The target is an acyl-CoA thioesterase from Bacteroidota.

Target sequence: MITSENKIQIRYDEVDKMGYVYHGNYAKFFHISRTELLRKIGFSDKELEIKNILLPVIEMNIKYLKPVFYDDVITIKTFLQKIPSSRMWFKHEVFNASNEVINQAESTVVFVDMHTRKPMKAPGFIVDKIESYDETYRLGIMHKMKD

Starting minibinder: NLALPILPGMGYNFTARYKLVSPDILYVRVEKEGEKPIVYRYELDENGEPIDYEKVPDKIWKELEKEN

Co-folded model of the target and the binder:
Amino acid sequence: MITSENKIQIRYDEVDKMGYVYHGNYAKFFHISRTELLRKIGFSDKELEIKNILLPVIEMNIKYLKPVFYDDVITIKTFLQKIPSSRMWFKHEVFNASNEVINQAESTVVFVDMHTRKPMKAPGFIVDKIESYDETYRLGIMHKMKD
Amino acid sequence: NLALPILPGMGYNFTARYKLVSPDILYVRVEKEGEKPIVYRYELDENGEPIDYEKVPDKIWKELEKEN
Repeated sequence: MITSENKIQIRYDEVDKMGYVYHGNYAKFFHISRTELLRKIGFSDKELEIKNILLPVIEMNIKYLKPVFYDDVITIKTFLQKIPSSRMWFKHEVFNASNEVINQAESTVVFVDMHTRKPMKAPGFIVDKIESYDETYRLGIMHKMKD
Repeated sequence: NLALPILPGMGYNFTARYKLVSPDILYVRVEKEGEKPIVYRYELDENGEPIDYEKVPDKIWKELEKEN
């Protein structure tokens, strides 16, 4: 299980006239958090683009629990659960500055070939890198084996 | 990436489920405890931005769930 955490400060153009974050902006926030997680594993958006790989979101489930206002800072915890042969599943938990859960989400991402625009299997180099990162991360969390 | 349509008047304590069934068709199911779910069918442009929508019966969403 691979995780990441990032902070986002809510901007004026991301809120409605009452100062509440527009519901649609959460897709952008989750995109940022997924991008940060993948970068932590070793994939940048640039590297994926060079290899002609797109990662569109095909499903999302979002629970809108509490409002967030202009200039608030939110923390997004993102979890990559497991990579099957063609999809990635992400889970998101969003916290306000008081450490209250304000949003929860799940995202399903597919691998798509940029030129054909058709779904593809997870590339072997991606699966290998994720498996290697998960092993290294797990060992570090569980007191790395002494070699 | 998936652009999320505006959900007017929904406030908080609700769930929105989004399913992109093709590059140009997005279904959204809005669920709030104690209320009937509302299902929207959105048409998307080439950039994934909503250009039109209609409400559809919940049975349409349930058929989508059966397709996995």

Every structure and outcome here reflects a computational model's view of the interface, and none has been measured in a laboratory.

## Mutant 1: L2V, F14M, R17V

Carrying L2V, F14M and R17V, the modelled complex appears less stable than the baseline, which is the starting design. In a binder loop, Val2 only grazes the target's Val57, where leucine packed. On the binder's first strand, Met14 keeps phenylalanine's contacts with target His23 and Tyr64, while Val17 loses arginine's hydrogen bond to target Asn61. The three effects cannot be separated here, and none of the substitutions is kept.

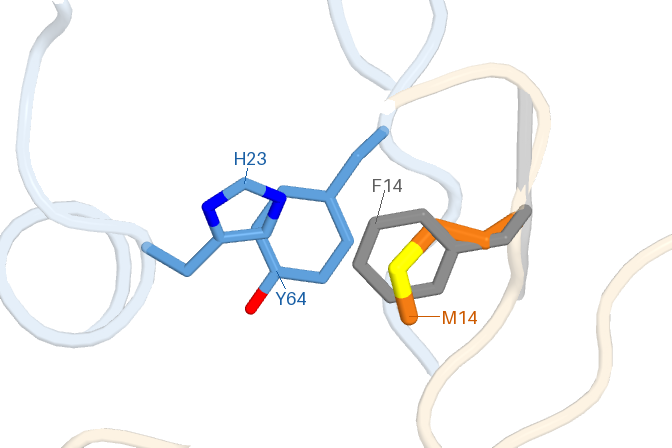
F14M beside target His23 and Tyr64, with the old side chain in gray, the new one in orange and target residues in blue. Here and below, any dashes link polar atoms that lie close in one sampled model; some don't hold up in repeat predictions, and the text doesn't count them.

## Mutant 2: Y12Q, R17S, L20W

No net effect on affinity is expected from Y12Q, R17S and L20W. The binder's Gln12 still lies against target loop residues Lys66 and Pro67 but gives up Leu65. Ser17 keeps a hydrogen bond to target Asn61, and Trp20 spreads from target Ile58 onto Val57 and Glu59. Gains and losses may cancel, and the baseline stands.

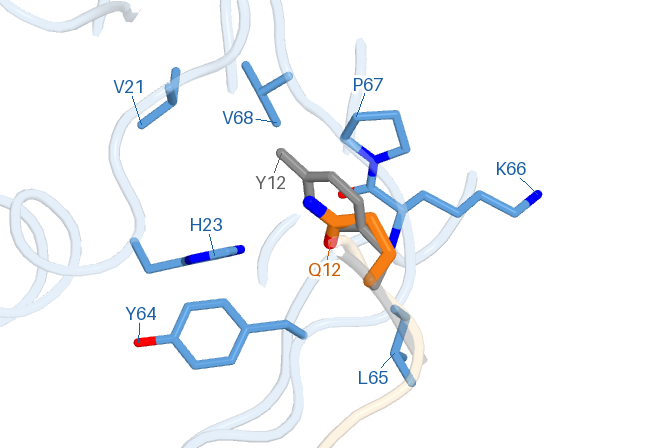
Y12Q near target His23 and the stretch from Tyr64 to Val68.

## Mutant 3: T15E

The binder bearing T15E is predicted to engage the target about as tightly as the baseline does. Glutamate rests on target Lys63, as threonine did, without forming the salt bridge their charges might suggest. The binder's Arg17 also loses its hydrogen bond to target Asn61, at no evident cost. Thr15 stays.

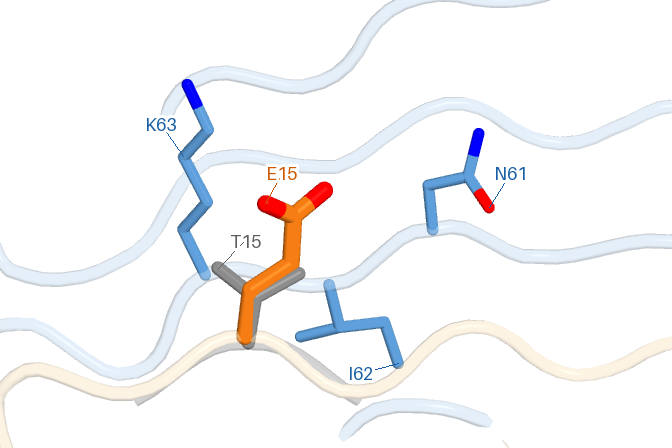
T15E opposite target Asn61, Ile62 and Lys63.

## Mutant 4: R17L

After R17L, the computed affinity is about the same. Leucine packs against target Asn61 but cannot hydrogen-bond to it, which suggests that arginine's charged tip contributes little. The baseline is unchanged.

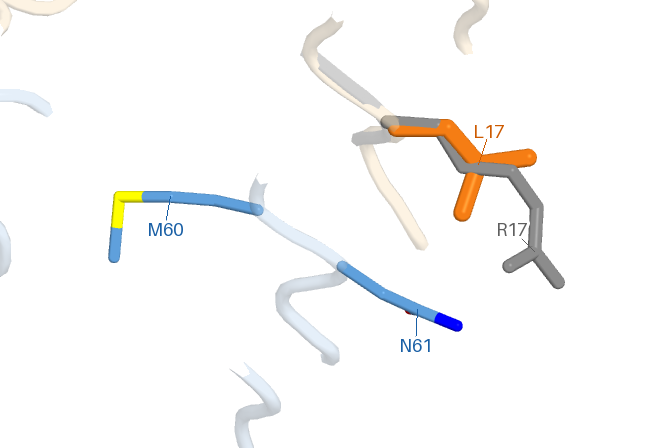
R17L beside target Met60 and Asn61.

## Mutant 5: F14E

In a word, the prediction for F14E is worse. The binder's main chain still pairs with target Tyr64, but glutamate loses the ring's packing on His23 and Tyr64. Hydrogen bonds from binder Arg17 and Tyr18 also disappear, and new contacts from binder Met10 and Tyr12 do not make up the difference. A carboxylate is probably a poor match for this aromatic patch, and Phe14 is retained.

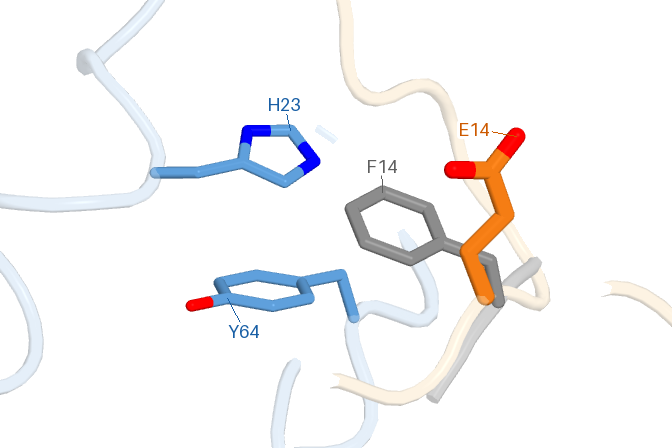
F14E next to target His23 and Tyr64.

## Mutant 6: F14M

F14M on its own is expected to lower affinity. Methionine holds on to target Tyr64 but here misses His23, and the binder's Tyr18 loses its hydrogen bond to Tyr64. Mutant 1 also fared worse with the His23 contact intact, so methionine's flexibility may matter more than that one contact. The substitution is dropped.

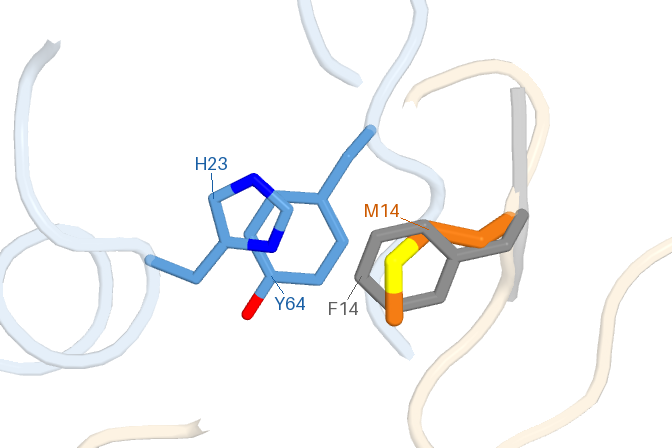
F14M against target His23 and Tyr64.

## Mutant 7: F14V, K19M, L20V

With F14V, K19M and L20V, the modelled complex appears about as stable as the baseline. The binder's Val14 keeps only its backbone bond to target Tyr64, Met19 forfeits lysine's salt bridge to target Glu59, and Val20 preserves the contacts with target Ile58. Binder Tyr12 gains packing on target His23, but the contacts do not explain why the losses are tolerated. Valine's preference for strands may compensate. The baseline stands.

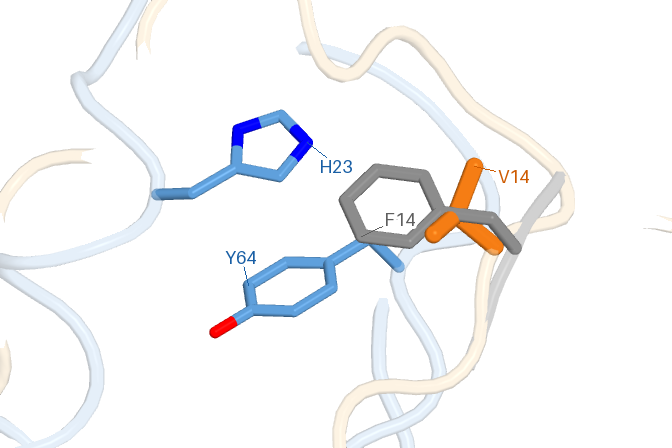
F14V alongside target His23 and Tyr64.

## Mutant 8: N1R, Y12F, A16V

The expected effect of N1R, Y12F and A16V on affinity is negligible. At the binder's N-terminus, arginine abandons asparagine's contacts with target His31. Phe12 adds packing on target Tyr20 and Tyr64, and Val16 also reaches Tyr64, while binder Tyr18 loses its hydrogen bond to that residue. The extra nonpolar contact brings no net gain, and nothing is carried forward.

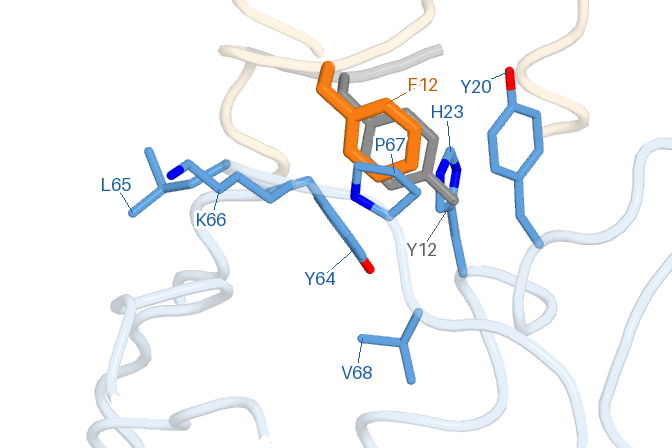
Y12F among target Tyr20, His23 and Tyr64 through Val68.

## Mutant 9: K19G

The binder bearing K19G is predicted to engage the target far less tightly than the baseline does. Lysine packed on target Glu59 and formed a salt bridge with it, whereas the glycine mutant has no reliable placement on the target. Since mutant 7 tolerated losing that bridge, a likelier cause is that glycine loosens the binder strand that pairs with the target. Lys19 stays.

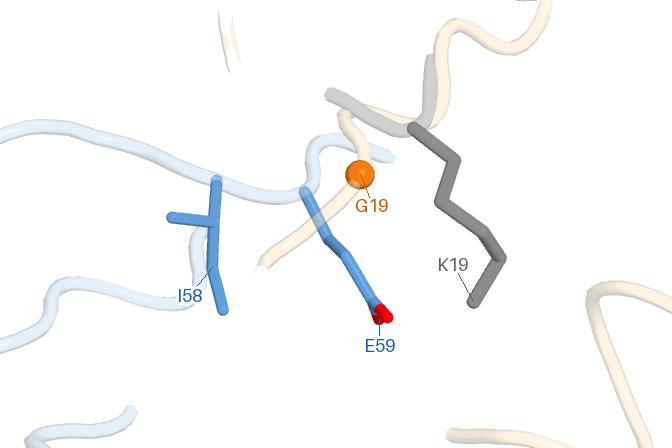
K19G near target Ile58 and Glu59, with the mutant overlaid on the baseline pose.

## Mutant 10: Y18R

After Y18R, the computed affinity is far lower. The binder's Tyr18 paired with the backbone of target Met60, packed on Met60 and Ile62, and hydrogen-bonded to Tyr64. With arginine the binder sits differently, and residue 18 bonds instead to the backbone of target Val57 and Ile58. A charged side chain seems ill suited to the nonpolar surface the ring covered, and the substitution is discarded.

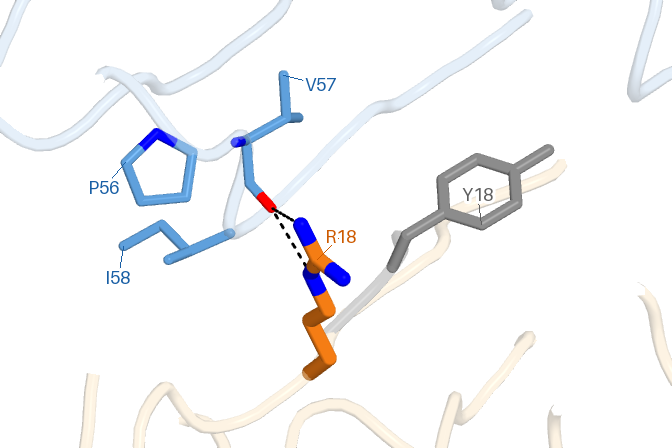
Y18R near target Pro56, Val57 and Ile58, with the baseline binder overlaid on the mutant pose.

## Mutant 11: L7N, R17W, Y18L

Taken together, L7N, R17W and Y18L are predicted to be worse. Asn7, in the binder's loop, gains a hydrogen bond to target His23, while Trp17 keeps only the packing on target Asn61. Leu18 retains target Met60 but reaches neither Ile62 nor Tyr64. The smaller footprint at position 18 is a plausible cause, though it is not isolated. The baseline stands.

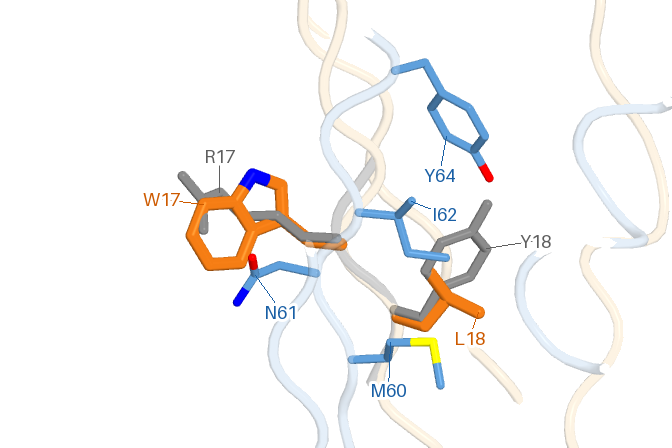
Y18L and R17W facing target Met60, Asn61, Ile62 and Tyr64.

## Mutant 12: N1F, R17Q, Y18R

N1F, R17Q and Y18R are expected to lower affinity sharply. The binder's Phe1 merely brushes target His31, and Gln17 makes only glancing contact with target Met60 and Asn61. Arg18 stays on target Met60 this time but still lacks tyrosine's contacts with Ile62 and Tyr64. Y18R alone caused a similarly large drop, making it the leading suspect. None of the three is kept.

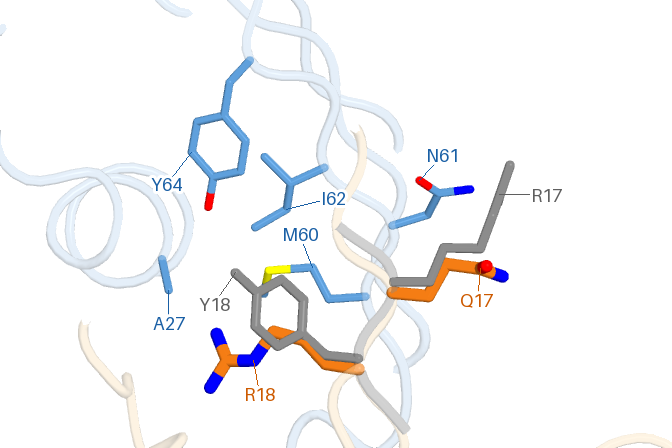
Y18R and R17Q near target Ala27, Met60, Asn61, Ile62 and Tyr64.

## Mutant 13: K19R

Carrying K19R, the modelled complex appears about as stable as the baseline. Arginine preserves the packing and salt bridge with target Glu59. It adds a hydrogen bond to target Asn61 as binder Arg17 loses its own, so one donor effectively replaces another. Lys19 remains.

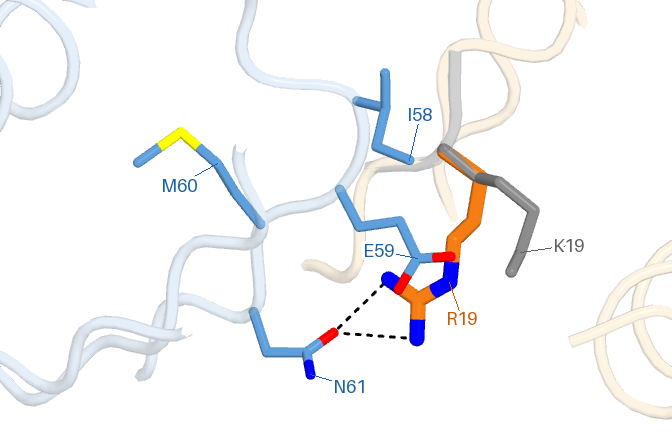
K19R opposite target Ile58 through Asn61.

## Mutant 14: P8E

The predicted effect of P8E on affinity is beneficial. Proline, in the binder's loop, made no lasting contact. Glutamate packs on target Tyr22 and His23 and hydrogen-bonds to the backbone of His23 and Gly24. These two residues begin a helix, where unpaired amide groups and a partial positive charge favor a carboxylate, so Glu8 probably acts as a cap.

Binder Leu7 and Tyr12 also settle against target His23. The gain comes despite the loss of binder Thr15's packing on target Lys63 and of Tyr18's hydrogen bond to Tyr64. This mutant becomes the baseline.

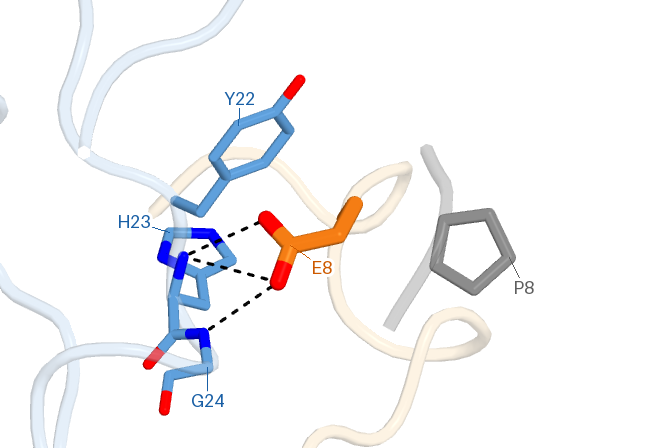
P8E beside target Tyr22, His23 and Gly24.

## Mutant 15: E8Q, Y12L, R17Y

The binder bearing E8Q, Y12L and R17Y is predicted to engage the target far less tightly than the new baseline does. Its Gln8 keeps the bond to target His23 and adds one to Asp16, but loses the charge and the bond to Gly24. Leu12 lets go of target His23, and Tyr17 packs on target Asn61 without a hydrogen bond. A weaker hold on the start of the helix could explain the drop, though no single substitution can be blamed. The P8E baseline stands.

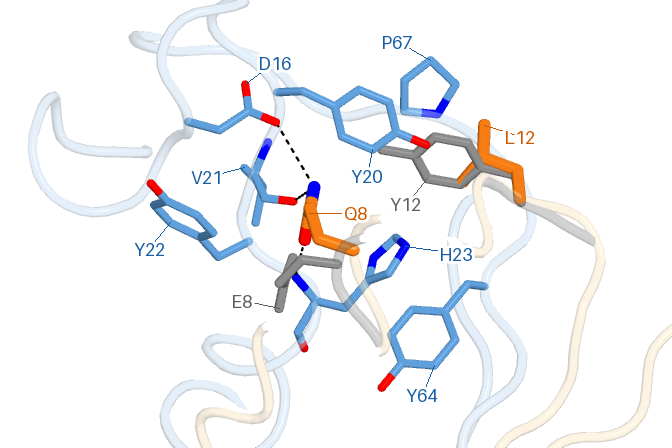
Y12L and E8Q among target Asp16, Tyr20 through His23, Tyr64 and Pro67.

## Mutant 16: N1G, R17K, L20W

After N1G, R17K and L20W, the computed affinity is higher. The binder's Asn1 had no stable contact in this baseline, and glycine lightly touches target Gly24, Asn25 and Lys28. Lys17 keeps the packing on target Asn61 without the hydrogen bond. Trp20 extends leucine's contact with target Ile58 across Val57, Glu59 and Met60, and binder Tyr18 regains its bond to target Tyr64.

The broad indole ring is an attractive explanation, but L20W was also part of the neutral mutant 2, so the credit belongs to the set. All three join Glu8 in the baseline.

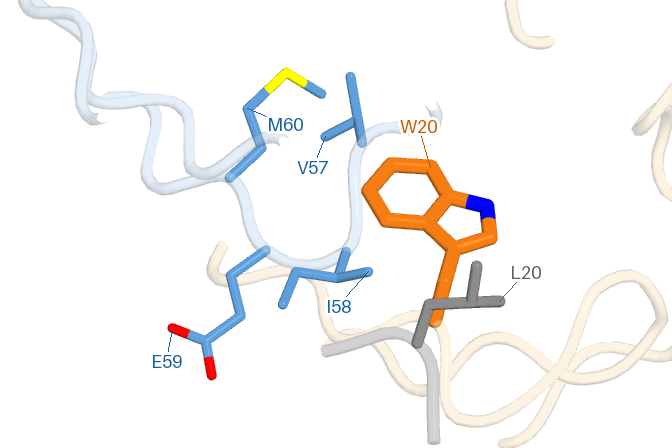
L20W against target Val57 through Met60.

## Mutant 17: T15E

In a word, the prediction for T15E on this baseline is neutral. Threonine only skims target Ile62 and Lys63. The longer glutamate packs on Lys63, again without a salt bridge, and is not adopted.

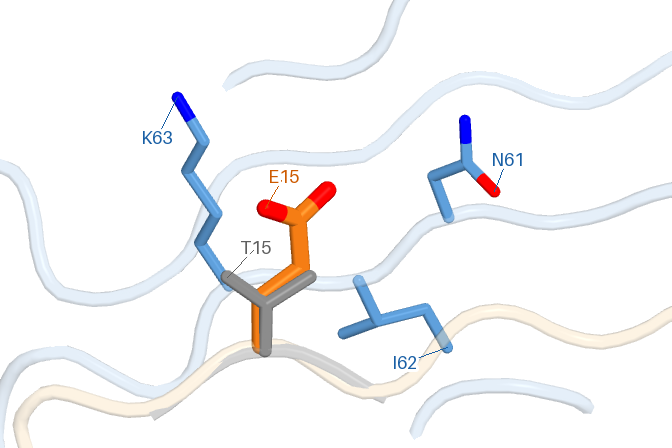
T15E near target Asn61, Ile62 and Lys63.

## Mutant 18: N13E, T15E, I38K

N13E, T15E and I38K are expected to leave affinity essentially intact. The binder's Glu13 keeps the main-chain bond to target Tyr64, which needs no particular side chain, and Glu15 rests on target Lys63. Position 38, on the binder's third strand, makes no sustained target contact as either residue. The baseline is unchanged.

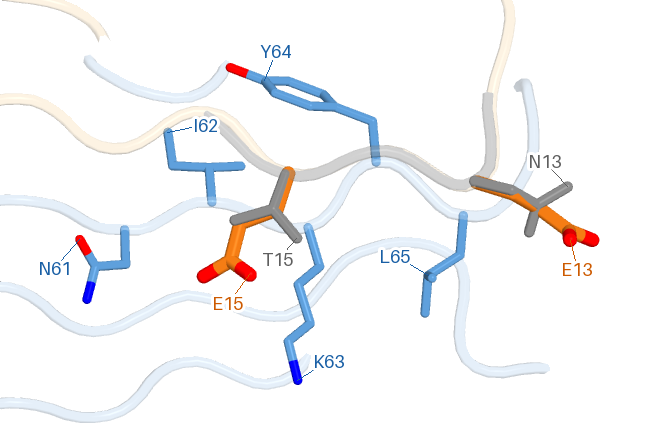
T15E and N13E along target Asn61 through Leu65.

## Mutant 19: T15Q

With T15Q, the modelled complex appears about as stable as the baseline. Glutamine packs on target Lys63 much as glutamate does, suggesting that charge matters little here. Thr15 stays.

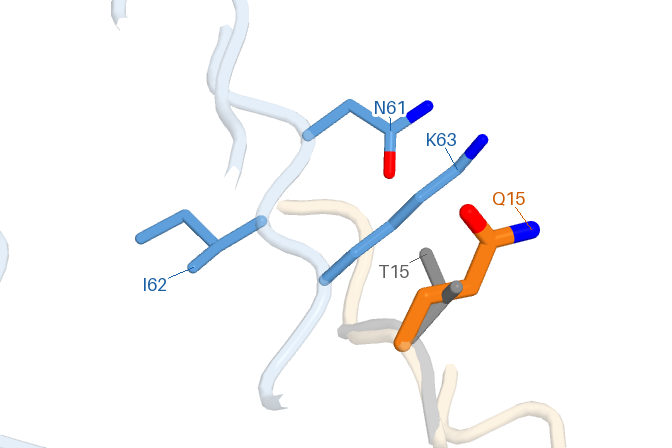
T15Q across from target Asn61, Ile62 and Lys63.

## The final design

The best design is mutant 16, which carries N1G, P8E, R17K and L20W. It is predicted to bind far better than the starting design, and its interface is modelled with confidence.

Final sequence: GLALPILEGMGYNFTAKYKWVSPDILYVRVEKEGEKPIVYRYELDENGEPIDYEKVPDKIWKELEKEN

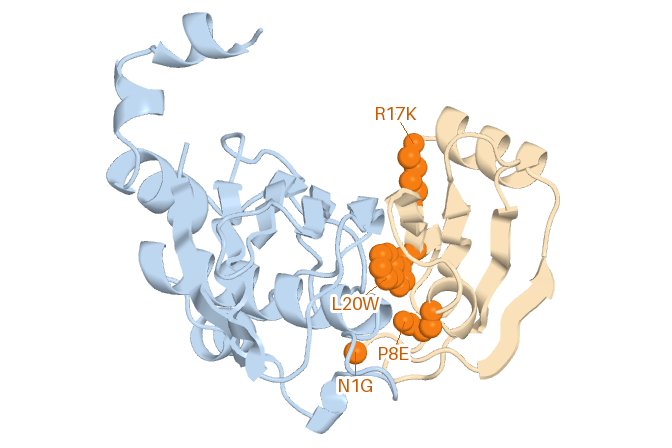
The whole final complex, with the target in pale blue, the binder in pale orange and side chains that differ from the start as orange spheres.

## What the target asks of a binder

The predictions favor a binder strand, residues 13 to 20, that pairs backbone to backbone with target Ile58, Met60, Ile62 and Tyr64. Along it they favor tyrosine at 18, covering target Met60 and Ile62, and phenylalanine at 14, against His23 and Tyr64, although valine at 14 is tolerated in one combination. Tryptophan fits at 20, with no isolated evidence of its benefit. Lysine and arginine serve equally at 19, opposite target Glu59.

In the preceding binder loop, the predictions favor glutamate at 8, facing the target helix that starts at His23. This is the only substitution to improve the computed affinity by itself. An aromatic ring at 12 sits well against target Leu65 to Pro67, though it is not shown to be required. Binder positions 15 and 17 accept varied side chains and appear to offer little gain.

The predictions most strongly disfavor arginine at binder position 18 and glycine at 19, followed by glutamate or methionine at 14. They also warn against giving up Glu8 and Tyr12 together, a change seen only alongside R17Y.